# Editing a minibinder against a KRR1 KH domain-containing protein

The target was the KRR1 small subunit processome component first KH domain-containing protein from Rosoideae.

Target sequence: MDENSQKLDNTGYESMTLLFKKQGLCKEENLNQVWKKEVETVFESHGLSCELNWDECKMTVSATERTQDRRIIYRGARALCVLACGLGTEWVEPIVSGSVHSDVMKITIPDGMTEDDFSSKYHDFIFKFEDKFGLPRKLSCFVLYQEAAVVVLSDKAGSTSIVRNLVTSCLLGDDPFDEDHFHELFLDDV

Starting binder: MSREEVEKKLEKIFGKPKPEALEELLDDEDFRKEVMKIPEDMPPDQAESRVALLFFKARKERAER

Predicted complex (target, then binder):
């Protein structure tokens, strides 16, 4: 399933639209009230446009004639994804500018697993990732564990892919944390 | 602010020993000052997010020196 993106636009400009739930937004601010000042301003300074449709619960980022680099559209979409996960607008500029990389991974209990078994697996993953192997320091990342999502933030580009692979295989899949495999993941990444 | 005060606050925010990634910044006075500004009544999830933001800002400033 794609992110409901629409590449169909009568102007030819690329756009991406994300759905959100109002109750999932950051509770320390009212996004609808701060959107223009805190989100639009940042997007426009990078040659993007954006729209918040509060009634339909949609956020859109679009390229404009001022967009210099196609990749910034994807960073804009990522900034919207973290807003949808409850992070505050203070994250928009770092993510759009590229100084912080982000990834949002939806967490769904695998078919055939009970809530209790998944909770144990989740806590075991967190202990190994955070405490036993100390990966956040090595990867220069922060991982925010939410009820339905894992959010990864890093100033090191390759780190989000590594964490996604670990979550996919070790938390959502059947592969255990294997110390030998984790040593391979410590290879210097420039 | 002392290193010990910041460590206790971080442990309260995270509900466990502070993330290992923060160790390199505990000697940074500016980082310690910003952590101590986090309101004590901020919800834990938001406080964690604020610490993460402060971490990346501090690392960016160090790299620019």
């Amino acid at each position: 399933m794609d992110e409901n993106s629409q590449k169909l636009d009568n102007t030819g400009y690329e756009s991406m639209t994300l759905l959100f739930k109002k109750q999932g937004l950051c509770k320390e601010e009212n996004l609808n009230q701060v959107w223009k000042k805190e989100v639009e301003t940042v997007f426009e300074s990078h040659g993007l446009s954006c729209e918040l449709n509060w009634d339909e619960c949609k956020m859109t980022v679009s390229a404009t004639e001022r967009t210099q680099d196609r990749r910034i559209i994807y960073r804009g979409a990522r900034a919207l994804c973290v807003l949808a996960c409850g992070l505050g607008t203070e994250w928009v500029e770092p993510i759009v500018s590229g100084s912080v990389h982000s990834d949002v991974m939806k967490i769904t209990i695998p078919d055939g697993m009970t809530e209790d078994d998944f909770s144990s697996k989740y806590h075991d993953f967190i202990f190994k990732f955070e405490d036993k192997f100390g990966l956040p320091r090595k990867l220069s990342c922060f991982v925010l564990y939410q009820e339905a999502a894992v959010v990864v933030l890093s100033d090191k580009a390759g780190s989000t892919s590594i964490v996604r692979n670990l979550v996919t295989s070790c938390l959502l899949g059947d592969d255990p944390f294997d110390e030998d495999h984790f040593h391979e993941l410590f290879l210097d990444d420039v | 602010m002392s290193r010990e005060e910041v460590e206790k606050k971080l442990e309260k925010i995270f509900g466990k020993p502070k993330p290992e990634a923060l160790e390199e910044l505990l000697d940074d006075e500016d980082f310690r000052k910003e952590v101590m500004k986090i309101p004590e009544d901020m919800p834990p999830d938001q406080a964690e997010s604020r610490v993460a933001l402060l971490f990346f800002k501090a690392r960016k400033e160090r790299a620019e020196r």

All structures and outcomes described here are predictions from a structural model and have not been verified by experiment.

## 1. A21K/P43V

The edits A21K/P43V left predicted binding about level with the starting design, which remained the current lead. In the binder's second helix, Ala21 had touched target Pro136 and Arg137, whereas Lys21 met Arg137 and Phe142. Binder loop residue Val43 formed a backbone hydrogen bond to target Glu28, but binder Pro19, Glu20 and Leu22 lost contacts, perhaps offsetting any benefit.

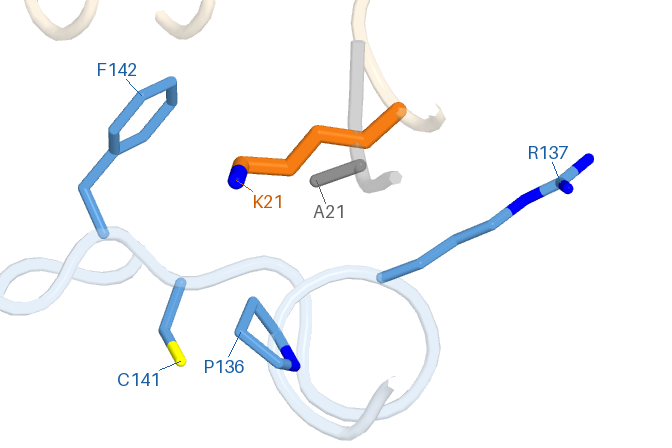
A21K, with the old side chain in gray, the new one in orange, and target Pro136, Arg137, Cys141 and Phe142 in blue. Each close-up shows one of several predicted models, with close polar atoms joined by dashes; some don't hold up in repeat predictions, and the text doesn't count them.

## 2. R59L

R59L was predicted to bind worse. From the binder's fourth helix, Arg59 had made a hydrogen bond to target Ser140 and a salt bridge with Asp155. Leucine could form neither and only grazed these residues, which probably explained the loss.

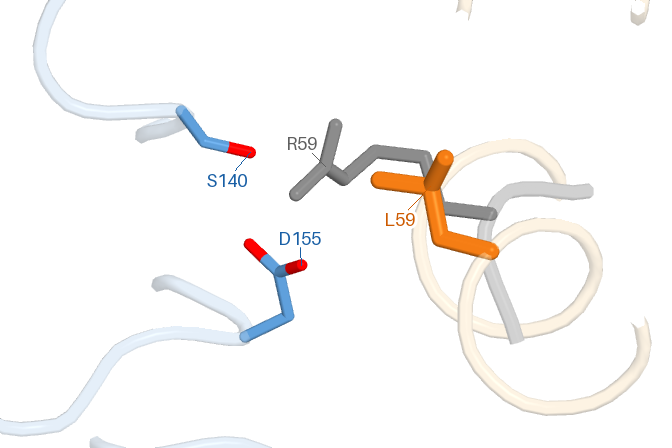
R59L beside target Ser140 and Asp155.

## 3. A21Y/A52G

A21Y/A52G came out far behind in the prediction, with no reliable placement of the binder. In the current lead, Ala52 of the fourth helix rested against target Trp91 and Phe142. Glycine may have removed that packing and loosened the helix, or tyrosine may have crowded target Pro136 and Arg137.

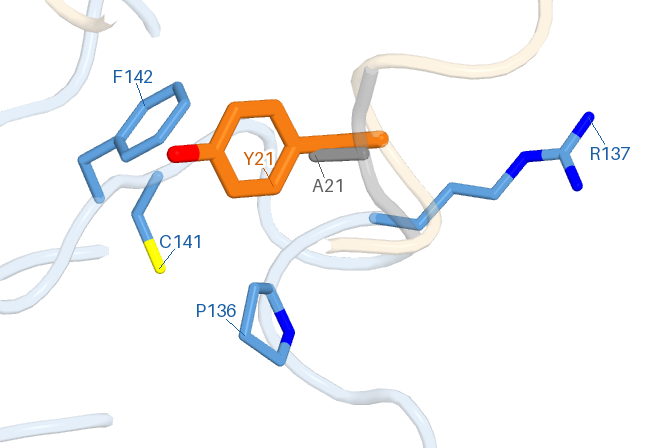
A21Y, laid onto the earlier design's pose, near target Pro136, Arg137 and Phe142.

## 4. F55M

With F55M, predicted affinity was essentially unchanged. Binder Phe55 had touched target Phe142, but methionine found no lasting partner. The binder shifted, and its Glu24 and Arg50 gained salt bridges with target Arg137 and Glu28, respectively, possibly compensating for lost packing.

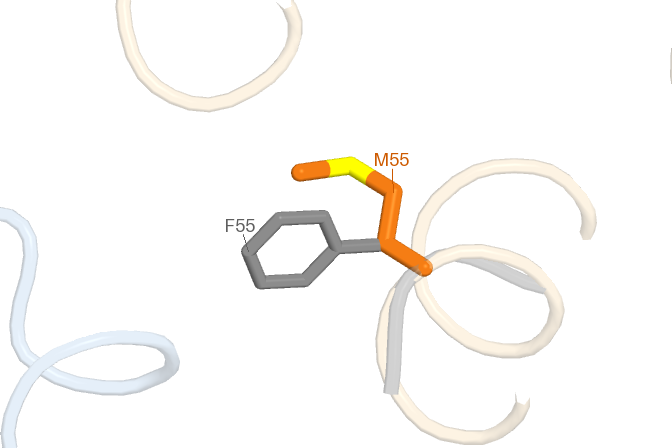
F55M, with the old binder laid onto the new pose.

## 5. K16N/F56D

K16N/F56D brought a large predicted loss and left the binding arrangement uncertain. Binder Phe56 had nestled among target Trp91, Val100, Phe142, Leu153, Ser154 and Asp155, while binder loop residue Lys16 only skimmed the surface. Placing a carboxylate in that largely hydrophobic pocket was the likelier cause, although the edits were not separated.

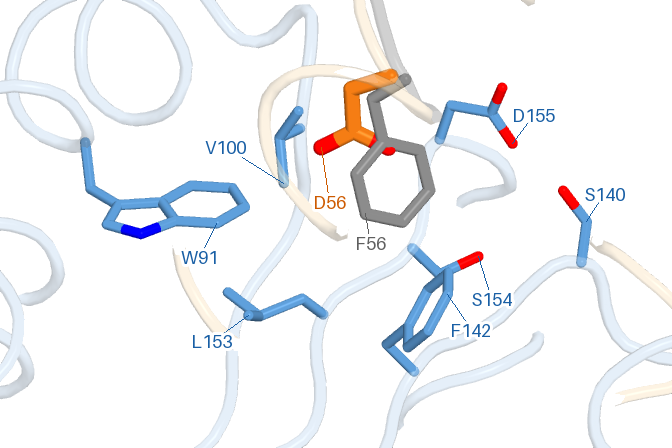
F56D, superimposed on the earlier pose, among target residues including Trp91, Val100, Phe142 and Leu153.

## 6. L53E

Predicted affinity fell sharply with L53E. Binder Leu53, in the fourth helix, had lain against target Glu90 and Trp91. Glutamate kept those neighbors but brought its negative charge close to Glu90, suggesting that repulsion had spoiled a nonpolar contact.

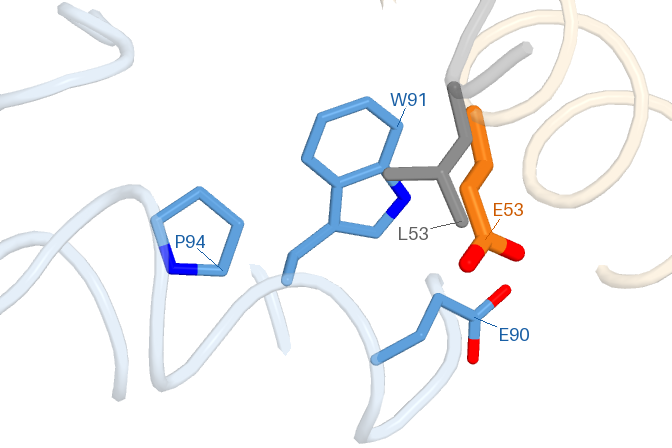
L53E beside target Glu90, Trp91 and Pro94.

## 7. L53I

L53I roughly tied with the current lead in the prediction and was not kept. Isoleucine preserved the packing against target Glu90 and Trp91 and also reached Pro94. The site apparently tolerated a different hydrophobic shape, though the added contact brought no clear advantage.

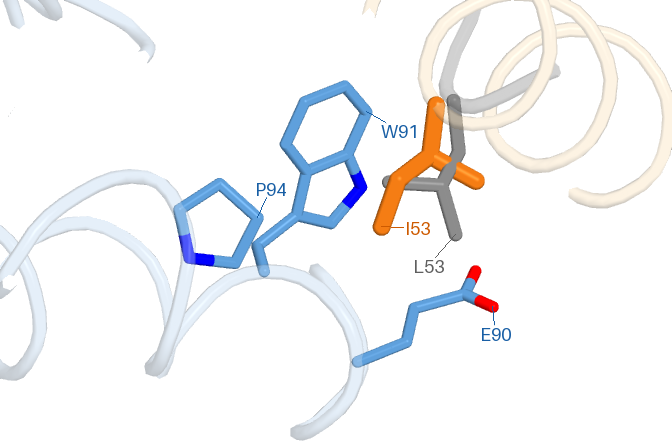
L53I with target Glu90, Trp91 and Pro94.

## 8. F56W

F56W was predicted to diminish binding greatly, and no dependable complex emerged. Tryptophan retained aromatic character, but its larger ring system may not have fitted the target pocket around Val100, Phe142 and Leu153 that had held phenylalanine.

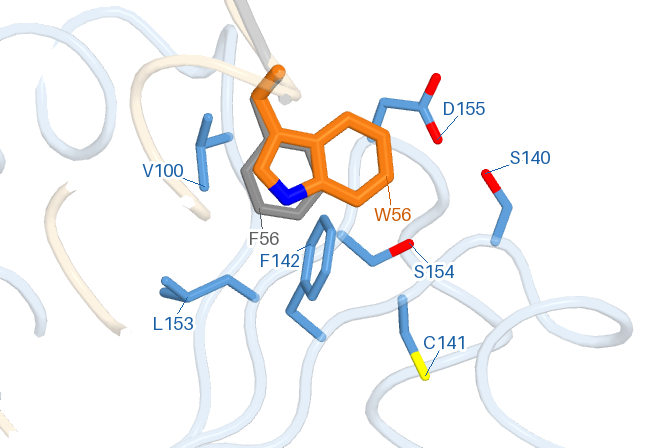
F56W near target Val100, Phe142, Leu153 and Asp155.

## 9. R50E

The R50E variant came out behind in the prediction. Arg50, on the binder's fourth helix, had formed a salt bridge with target Glu90, and glutamate put like charges together instead. A new contact between binder Val51 and target Phe142 apparently did not make up the difference.

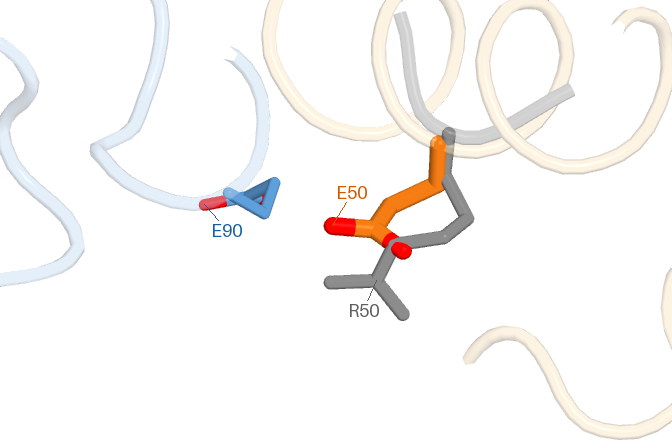
R50E next to target Glu90.

## 10. L53K

L53K was predicted to bind far worse, and the binder could not be positioned with confidence. A positive charge might have seemed a match for target Glu90. Yet both charges had now fared badly at binder position 53, suggesting that nonpolar packing against target Trp91 mattered more.

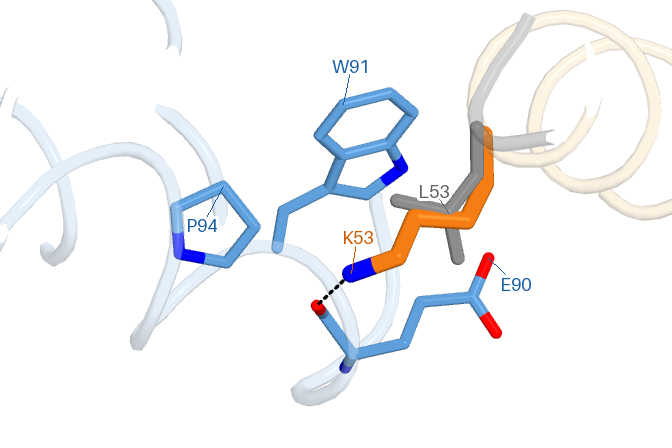
L53K near target Glu90, Trp91 and Pro94.

## 11. K16Q/Q46L

For K16Q/Q46L, predicted affinity fell. Binder Gln46 had touched target Glu28 and hydrogen-bonded to the backbone of Gly86, and leucine kept only the Glu28 contact. Binder position 16 also lost its faint contact with target Ile126 and Glu130. The missing hydrogen bond was a plausible cause, but neither edit was tested alone.

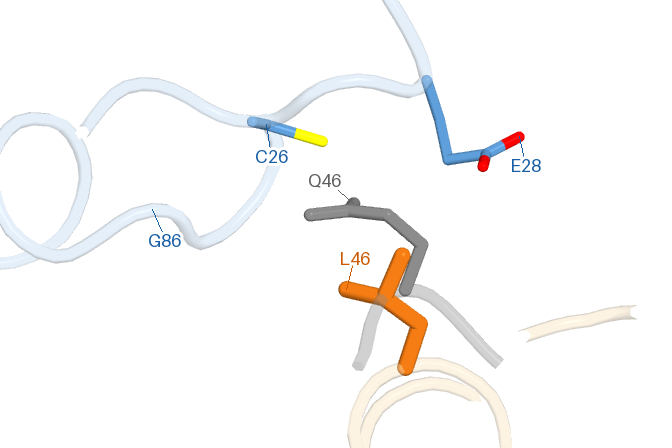
Q46L with target Cys26, Glu28 and Gly86.

## 12. R50I

R50I produced a large predicted loss. Isoleucine still touched target Glu90 but could not pair with its charge, again pointing to the value of the salt bridge. The contacts did not explain why it fared worse than glutamate.

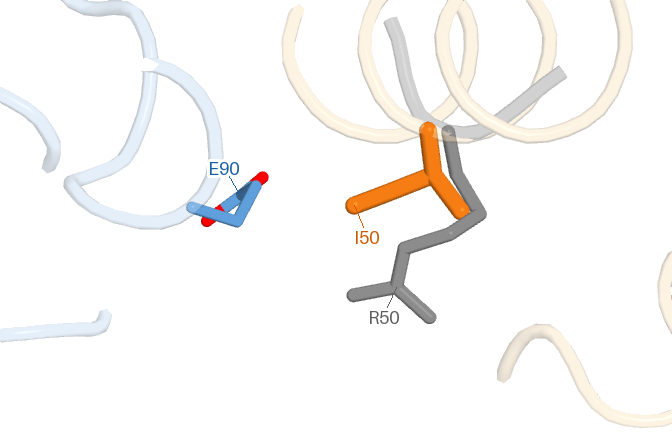
R50I beside target Glu90.

## 13. F56M/K60R

F56M/K60R finished far behind in the prediction, without a trustworthy bound structure. Binder Lys60 had only brushed target Ser99, and arginine conserved its charge. Suspicion therefore fell on flexible methionine as a substitute for the binder's Phe56 ring, although the paired edits left this unproven.

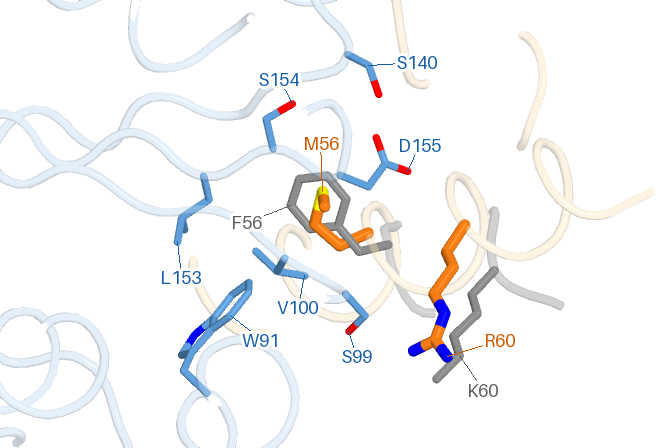
F56M/K60R, overlaid on the earlier pose, near target Trp91, Ser99, Val100 and Leu153.

## 14. L53V

L53V was predicted to boost binding and became the current lead. Valine touched target Glu90 and Trp91, as leucine had. Elsewhere, binder Lys16 gained a salt bridge with target Asp131, and binder Ser49 and Phe56 reached target Phe142 and Ser140, respectively. Binder Phe14, Pro19 and Leu22 lost contact with target Phe142. The smaller hydrophobic side chain may have let the binder settle differently.

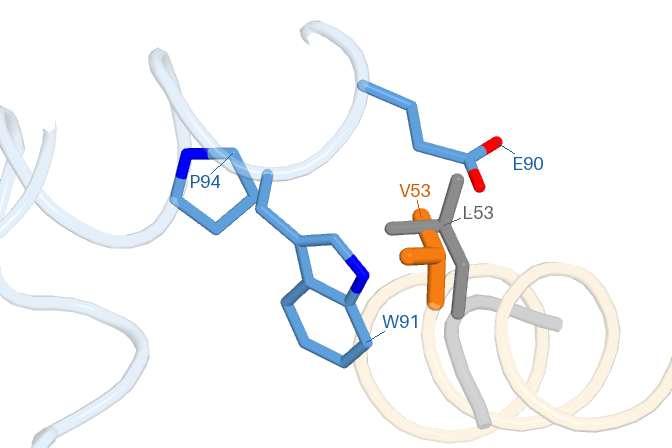
L53V beside target Glu90, Trp91 and Pro94.

## 15. A21L/E40D

Added to L53V, A21L/E40D gave a predicted gain, and both edits were carried forward. Binder Ala21 had touched only target Arg137, whereas Leu21 also reached Ser140 and Phe142. Binder Leu22, Phe55 and Phe56 regained contact with that aromatic ring, while binder Ser49 lost it. Binder loop position 40 had no stable target partner before or after, so leucine's hydrophobic reach was the likelier contributor, though it was not isolated.

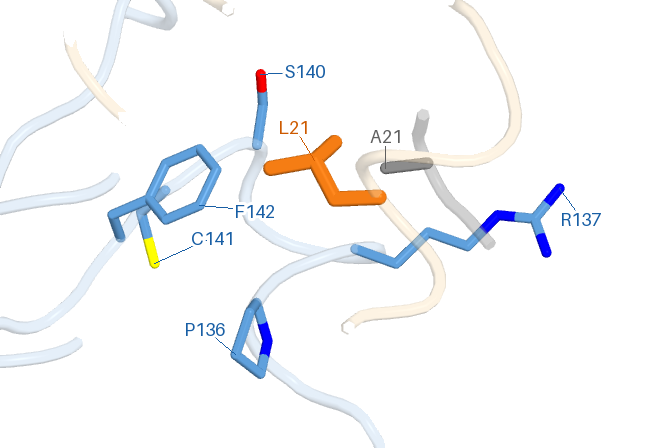
A21L near target Arg137, Ser140 and Phe142.

## 16. D45E/A52V

D45E/A52V made little difference to predicted binding, and the current lead stood. The longer binder Glu45 just reached target Tyr145 and Gln146. Binder Val52 met target Trp91 and Phe142 as alanine had, suggesting room for a little more bulk but no evident reward.

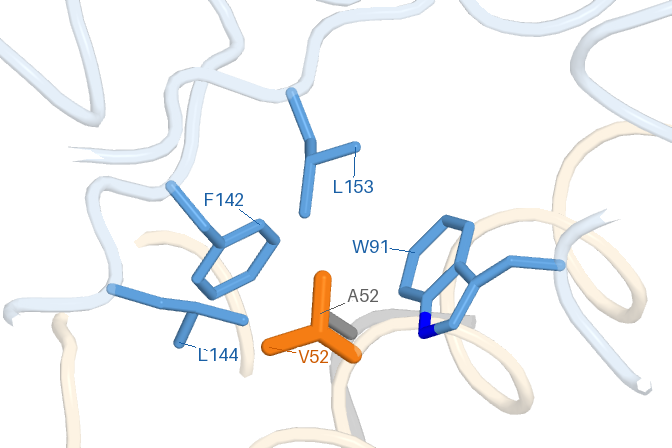
A52V among target Trp91, Phe142, Leu144 and Leu153.

## 17. D45E/E48Q

Predicted affinity held about steady with D45E/E48Q, which was not retained. Binder Glu45 again grazed target Tyr145 and Gln146, and binder position 48 stayed in marginal contact with target Leu144, charged or not. Both positions appeared peripheral.

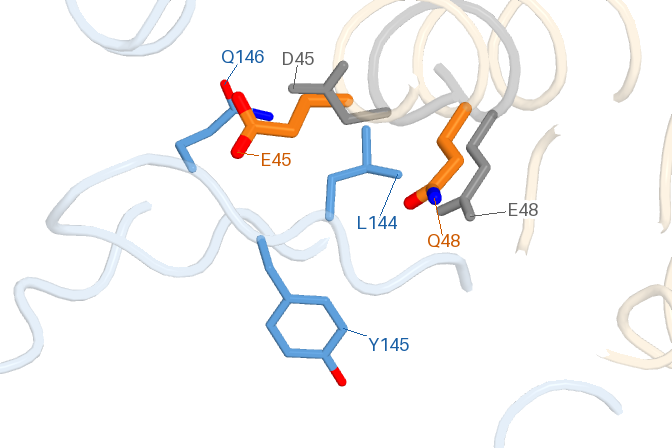
D45E/E48Q beside target Leu144, Tyr145 and Gln146.

## The final design

The best design carried A21L/E40D/L53V. It was predicted to bind far better than the starting binder, with a confidently modelled interface.

Final sequence: MSREEVEKKLEKIFGKPKPELLEELLDDEDFRKEVMKIPDDMPPDQAESRVAVLFFKARKERAER

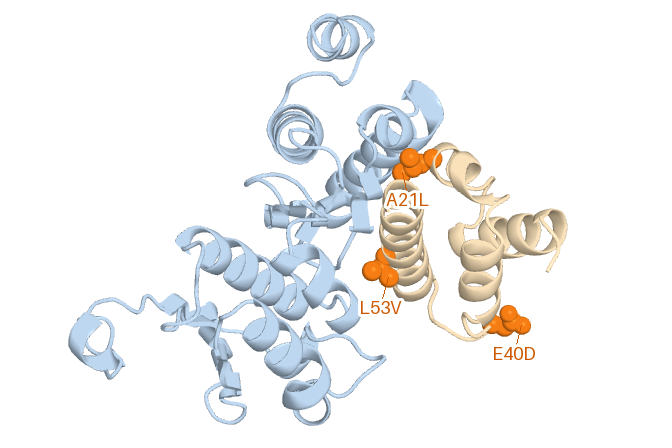
The final complex, with the target in pale blue, the binder in pale orange and the side chains that differ from the start as orange spheres.

## What this target wants from a binder

The predictions favored a closely fitted hydrophobic core against target Trp91 and Phe142, supplied mainly by the binder's fourth helix. This meant phenylalanine at binder position 56, an aliphatic residue at 53, preferably valine, and a small one such as alanine or valine at 52. Position 55 tolerated methionine. From the second helix, binder Leu21 and Leu22 extended the packing around target Phe142.

Around this core, the predictions favored complementary polar groups: binder Arg50 for target Glu90, binder Arg59 for target Ser140 and Asp155, and probably binder Gln46 near target Glu28. They disfavored removing either arginine, placing a charge at binder position 53, and every variant that replaced binder Phe56, even with another aromatic residue. Combining tyrosine at binder position 21 with glycine at 52 was also strongly disfavored.